Side-chain changes in a minibinder against molybdopterin nucleotidyltransferase

The target is a molybdopterin nucleotidyltransferase from Candidatus Bipolaricaulota, or possibly one domain of it. The site consists of exposed beta-strand edges flanked by helices and loops. The binder, a 66-residue miniprotein, meets it with a two-stranded hairpin and two helices.

Target sequence: MKVVAVIGHKGAGKTTFLRELIPVLIERGHRVGTAKHVAPDVEPDHLGKDTQLHREAGAERVLLYSDRHGALFWDHEGTPLKDYLDRYMADLDLVLLEGFKTSDYPKIEVYRSGEPLAGRIPVLAVVSDRPVRVPDGTEVLPLDPEAVADFLEAEILSP

Starting binder sequence: GPMEVTVYVMHGNRVYLFQSVLEDPEEQEAYLSRFAVLFDDEVDGSEGLAAFIDFNLRLIEEDLRR

Predicted starting complex, target first:
Amino acid sequence: MKVVAVIGHKGAGKTTFLRELIPVLIERGHRVGTAKHVAPDVEPDHLGKDTQLHREAGAERVLLYSDRHGALFWDHEGTPLKDYLDRYMADLDLVLLEGFKTSDYPKIEVYRSGEPLAGRIPVLAVVSDRPVRVPDGTEVLPLDPEAVADFLEAEILSP
Amino acid sequence: GPMEVTVYVMHGNRVYLFQSVLEDPEEQEAYLSRFAVLFDDEVDGSEGLAAFIDFNLRLIEEDLRR
Repeated sequence: MKVVAVIGHKGAGKTTFLRELIPVLIERGHRVGTAKHVAPDVEPDHLGKDTQLHREAGAERVLLYSDRHGALFWDHEGTPLKDYLDRYMADLDLVLLEGFKTSDYPKIEVYRSGEPLAGRIPVLAVVSDRPVRVPDGTEVLPLDPEAVADFLEAEILSP
Repeated sequence: GPMEVTVYVMHGNRVYLFQSVLEDPEEQEAYLSRFAVLFDDEVDGSEGLAAFIDFNLRLIEEDLRR
């Protein structure tokens, strides 16, 4: 399993980029997972009746499962992200992190305007449909999911 | 062909792990549209997560009725 963080300023187009990149990687035969951290400002209140009842009874982890779909919920109590990726995503080829710019994982930046994060955060590449200045040794890629998939295959997924 | 997707979301002290096999293009597009809301900076992250949870629970429920 390999991990890459996708970083960028708010509004840089990370959503559109990931939405387009993930299907390309899957169609090429890669098993792809994602991870996102959501700021805790409101608890989701509706987890379904069965899930809520099991948690109220004190269940540590709750699994909902069907032939094609699964959902697993639990409290992590400060366990590092690496431990969760190693436990739950180890069978995947690639995990794309949305954000986590302070992590030690390799990063690619989606860029639109302003000062690129690549100027102060080490990244493997900056993805953009417009001119950008990057540090020496940083690759610049077009905003094209096929080109970025090629890059990830060459630089991250190859032995 | 079928799309296998695994999504991991951390929200405060809570972890949500979703896994799906999406067999046809309409399912794949619907899933990716809901997934994209999690990354949308214009949407409150907690609201996006609640919608994604609800969507995945409905997928499970519909699959169980088959």

All structures and binding changes described here are computed predictions, with nothing measured. Each variant is made from the best design so far and compared with it.

The E4I/F39M variant is predicted to bind the target about as well as the starting design. On the binder's first strand, Ile4 gives up the salt bridge from Glu4 to target Arg31 and only grazes target Ile26. In the first helix, Met39 keeps the backbone hydrogen bond to target Thr15 and most of the packing of Phe39, but loses target Leu18. A salt bridge appears between binder Asp41 and target Lys14, perhaps offsetting these losses. Neither mutation is kept.

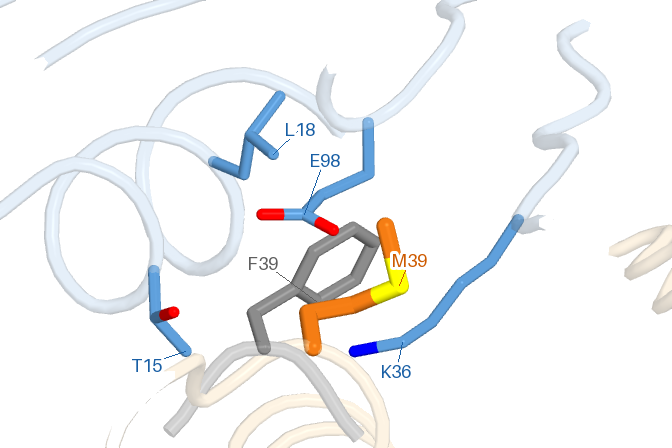
F39M beside target Thr15, Leu18, Lys36 and Glu98, with the old side chain gray, the new one orange and target residues blue. The close-ups each come from a single predicted structure, whose polar contacts are dashed; some don't hold up in repeat predictions, and the text doesn't count them.

Consider I53L: predicted affinity is neither raised nor lowered. Ile53, in the binder's second helix, rests against target Leu47, and leucine reaches target Phe73 as well. Elsewhere, binder Thr6 loses target Leu92, and binder Glu29 loses its salt bridge to target Arg19. The exchange appears to be an even one, and Ile53 stays.

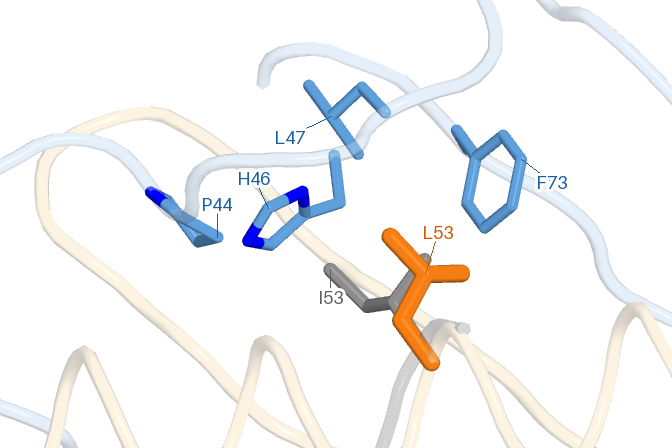
I53L with target Pro44, His46, Leu47 and Phe73.

Introduce Y16R and what you get is no real shift in modelled binding. On the binder's second strand, arginine lies against target Phe73 as tyrosine does, and adds a salt bridge to target Asp45. Charged groups must shed water to pair, which may explain why the new bridge brings no clear benefit. The mutation is dropped.

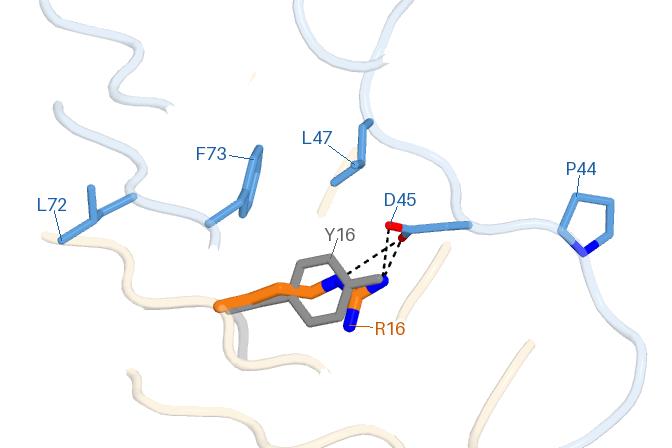
Y16R among target residues including Asp45, Leu47 and Phe73.

Here is what M3L/D54N does to this binder: it leaves predicted affinity essentially unchanged. Met3, on the binder's first strand, touches Pro23 and Ile26 of a target helix, while the shorter leucine reaches only Ile26. In the binder's second helix, Asn54 settles against target His46, which Asp54 hardly meets. These changes may cancel, or each may matter little, and neither is carried forward.

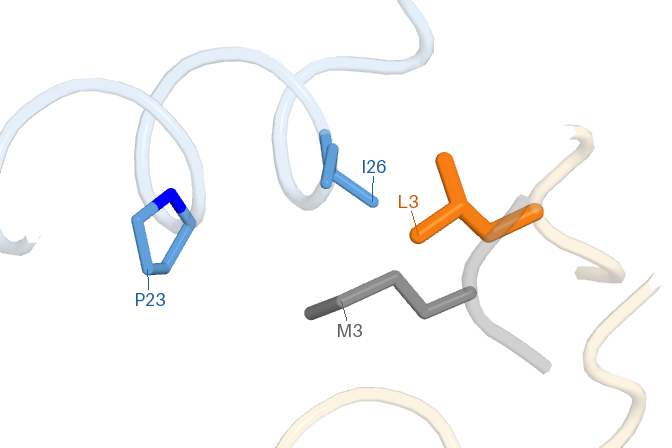
M3L next to target Pro23 and Ile26.

If V21F/E27W is introduced, binding is expected to stay about the same. Binder residue 21 bonds to target Arg68 backbone to backbone, which phenylalanine does just as valine does. Binder Trp27, in the first helix, loses the glutamate's salt bridge to that arginine and finds no lasting partner. That bridge therefore seems dispensable, at least in this pairing. The starting sequence remains the best design so far.

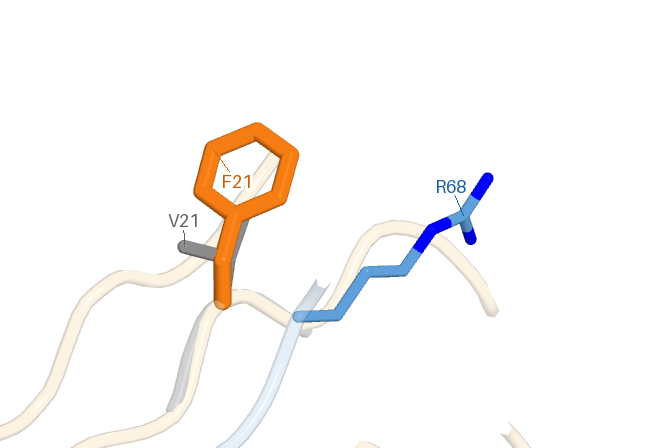
V21F alongside target Arg68.

With V7Y/G12M, predicted binding deteriorates. Binder Val7, on the first strand, only brushes target Thr34 and Met89, while Gly12, in the hairpin turn, makes a backbone hydrogen bond to target His76. The variant cannot be placed reliably on the target, so its contacts are unknown. Tyrosine may crowd the fold, or the turn may need backbone angles that glycine adopts most easily, but the two effects cannot be separated. Both mutations are discarded.

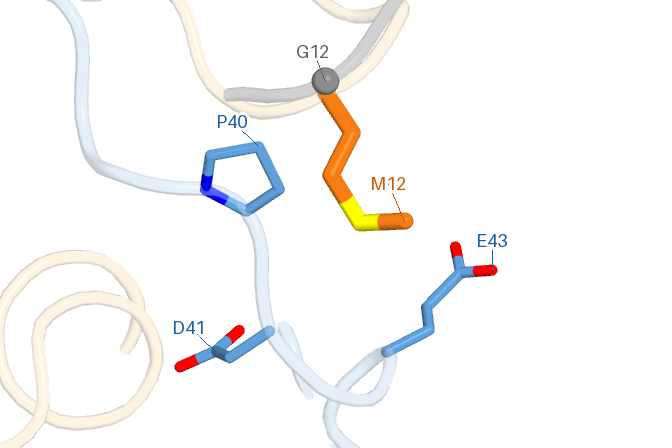
G12M near target Pro40, Asp41 and Glu43.

The V15A variant is predicted to bind the target better. Val15, on the binder's second strand, pairs its backbone with target Trp74 and lies against both Trp74 and His76. Alanine keeps the Trp74 interactions but loses His76, as does binder Met10. Lost contacts do not by themselves explain a gain, though a smaller side chain may let the strand sit more comfortably beside the bulky tryptophan. This becomes the best design so far.

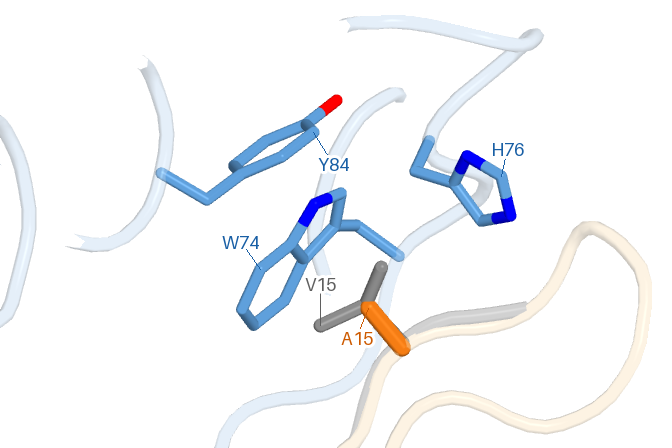
V15A with target Trp74, His76 and Tyr84.

Consider L49I: relative to the V15A design, computed affinity is lowered. Leu49, in the binder's second helix, contacts target Pro44, whereas isoleucine meets target Lys36 and Val38 instead. Some contacts form elsewhere, but binder His11, Arg14 and Phe18 lose their packing against target Val38, Arg55 and Phe73, respectively. Isoleucine branches closer to the backbone, and that shape may disturb the seating of the hairpin. Leu49 is retained.

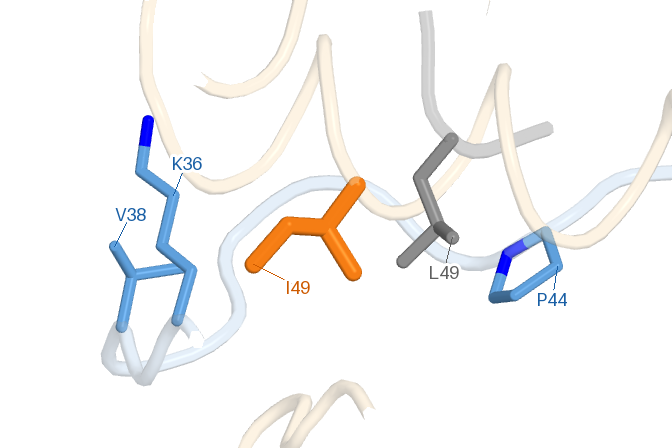
L49I beside target Lys36, Val38 and Pro44.

Introduce F35D/L59K and what you get is a large decline in predicted binding. Phe35, in the binder's first helix, covers target Ile22 and Thr34, and Leu59, in the second, leans on target His69. With both replaced, no dependable model of the complex emerges. A likely reason is the cost of putting charges where nonpolar side chains were packed, although neither mutation can be blamed alone. Neither is kept.

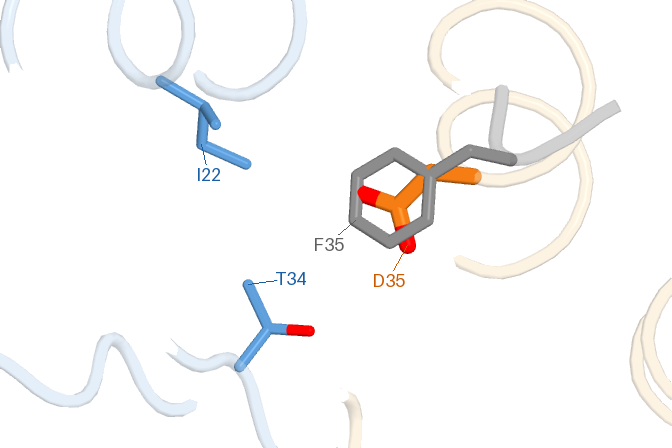
F35D with target Ile22 and Thr34.

Here is what Y16H does: it keeps modelled affinity about where it was. The binder's histidine ring sits against target Phe73 as the tyrosine ring does, and binder Met10 regains contact with target His76. Tyrosine, arginine and histidine all preserve the Phe73 contact, which suggests that position 16 accepts varied side chains with a flat face to offer. Tyr16 stays.

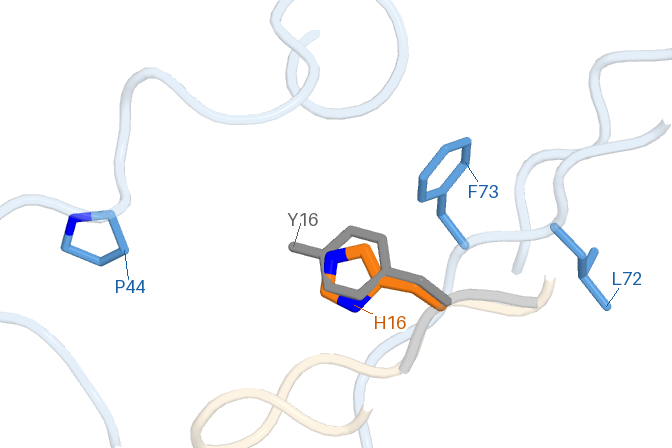
Y16H next to target Pro44, Leu72 and Phe73.

If M10E/S33D is introduced, binding is predicted to improve. On the binder's first strand, Glu10 keeps the methionine's backbone hydrogen bonds to target Lys36 and Val38 and its contact with His37, and also touches target His76. In the first helix, Asp33 turns the serine's hydrogen bond with target Arg19 into a salt bridge, and binder Leu32 now meets that arginine too. Both acids sit by basic or hydrogen-bonding partners, so either could account for the gain. They join V15A in the best design so far.

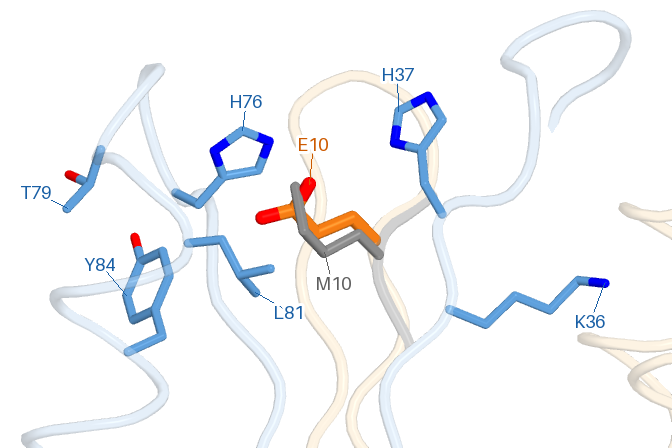
M10E among target residues including Lys36, His37 and His76.

With D41E/I53V, predicted binding persists largely unchanged. In the loop between the binder's helices, Glu41 reproduces the aspartate's packing against target Lys10, hydrogen bond to the Gly11 backbone and salt bridge to Lys14, while avoiding the negative charge of target Glu98. Binder Ile53 by now only skims target Leu47 and Phe73, and valine skims just Phe73, so there seems little to lose there. The pair is not adopted.

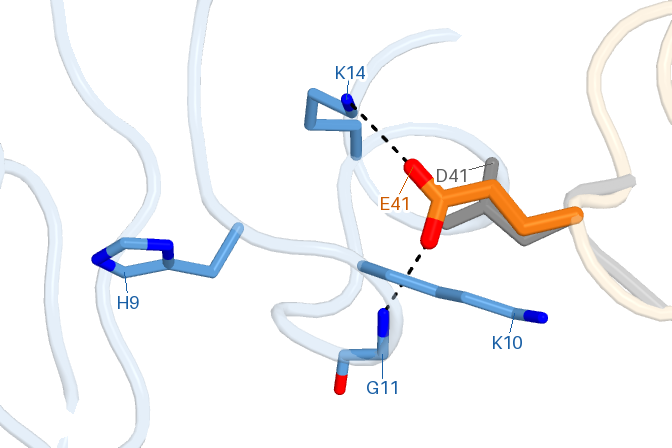
D41E beside target His9, Lys10, Gly11 and Lys14.

The E4I variant binds the target about equally, according to the prediction. Now made alone, the mutation again removes the salt bridge to target Arg31, leaving only glancing contact with target Ile26 and Val32. Farther along the strand, binder Thr6 and Tyr8 pick up target Leu92 and Met89, while some packing against target Arg19 and Arg68 is lost. Glu4 remains.

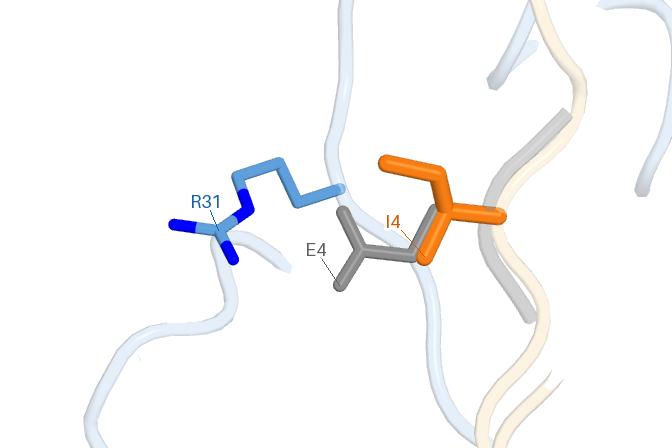
E4I with target Arg31.

Consider E4Q: expected affinity is neither raised nor lowered. Glutamine has nearly the shape of glutamate without the charge, making this a cleaner test of the salt bridge to target Arg31. The bridge disappears, and the side chain merely grazes target Ile26 and Val32. Together with the isoleucine variants, this suggests that the bridge contributes little. The mutation is not kept.

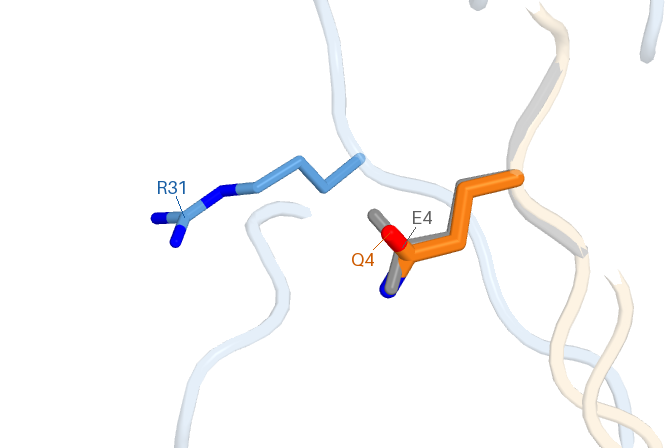
E4Q with target Arg31.

Introduce S46A and what you get is no appreciable shift in computed binding. Ser46, in the binder's second helix, hydrogen-bonds to the target's Asp41 and to the backbone of target Val42. Alanine replaces those bonds with nonpolar contact against Val42. Hydrogen bonds at a protein surface compete with water, which may be why the trade costs so little. Ser46 stays.

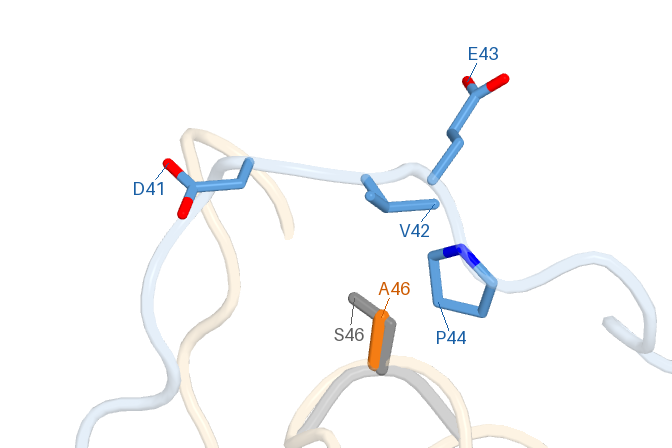
S46A alongside target Asp41, Val42, Glu43 and Pro44.

Here is what D41M does: it leaves predicted affinity about level. Binder Met41 still lies against target Lys10 but loses the hydrogen bond to Gly11 and the salt bridge to Lys14. It also removes a negative charge near target Glu98, and binder Phe39 and Leu57 gain contact with target Leu18 and Phe73. Losses and gains plausibly balance, and the binder keeps Asp41.

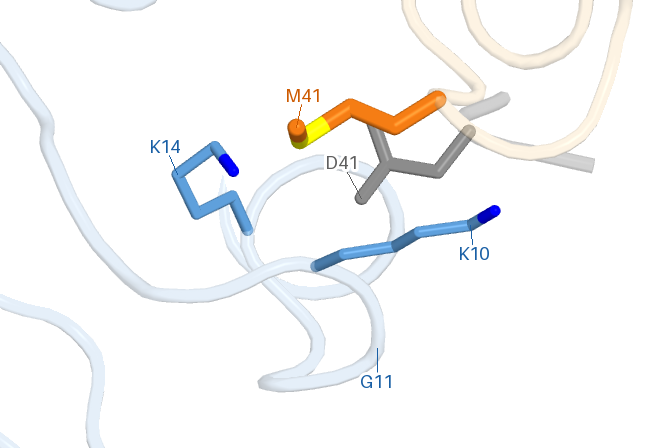
D41M near target Lys10, Gly11 and Lys14.

If F35L is introduced, binding is expected to improve. Binder Leu35 touches target Ile22 and Thr34 only lightly compared with phenylalanine, but its neighbours in the first helix gain contacts: Ala36 with target Arg19, and Phe39 with target Leu18 and Thr34. A smaller side chain that is still nonpolar may let the helix seat better. Aspartate is smaller too, but its charge could explain why F35D/L59K fares so differently. F35L is kept.

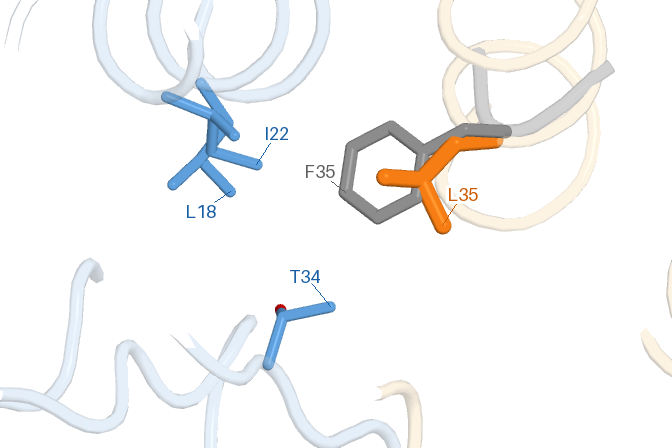
F35L with target Leu18, Ile22 and Thr34.

The best design overall carries M10E/V15A/S33D/F35L and is predicted to bind far better than the start, with a confidently modelled interface.

Final binder sequence: GPMEVTVYVEHGNRAYLFQSVLEDPEEQEAYLDRLAVLFDDEVDGSEGLAAFIDFNLRLIEEDLRR

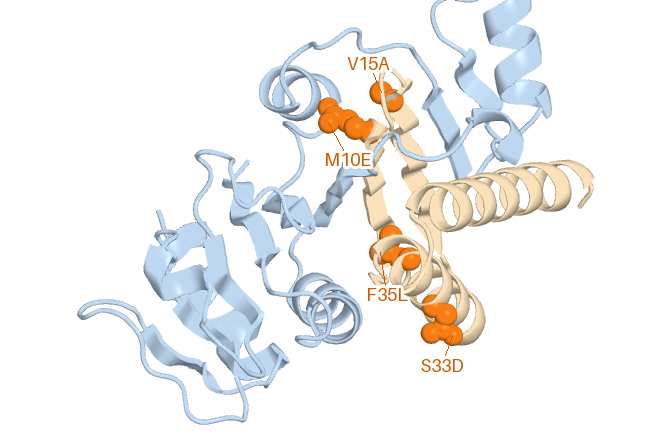
The whole final complex, with the target pale blue, the binder pale orange and the side chains changed by M10E/V15A/S33D/F35L as orange spheres.

Against this target, the predictions favor a hairpin that pairs with both strand edges. Binder residues 6, 8 and 10 bond to the backbone of target Thr34, Lys36 and Val38, and binder residues 15, 17, 19 and 21 to that of target Trp74, Leu72, Gly70 and Arg68. Aromatic and aliphatic side chains cover these seams, with binder Tyr8 and Leu17 against target Trp74 and binder Phe18 against target Phe73. At binder position 15, the smaller alanine is preferred to valine.

In the binder's first helix, the predictions favor a medium-sized nonpolar residue at 35, with Phe39 packed against target Thr15, Leu18 and Lys36. Acids at binder positions 10 and 33 are favored as a pair: in the final model, Glu10 hydrogen-bonds to target His37 and Asp33 bridges to target Arg19. The second helix contributes nonpolar Ile60 and acidic Asp63 around target Arg68 and His69, though neither is varied here.

The substitutions tried at binder positions 4, 16, 41, 46 and 53 make little predicted difference, even when a salt bridge comes or goes. The predictions argue against isoleucine at 49, against enlarging 7 and 12 together, and most strongly against placing charges at the nonpolar positions 35 and 59 together.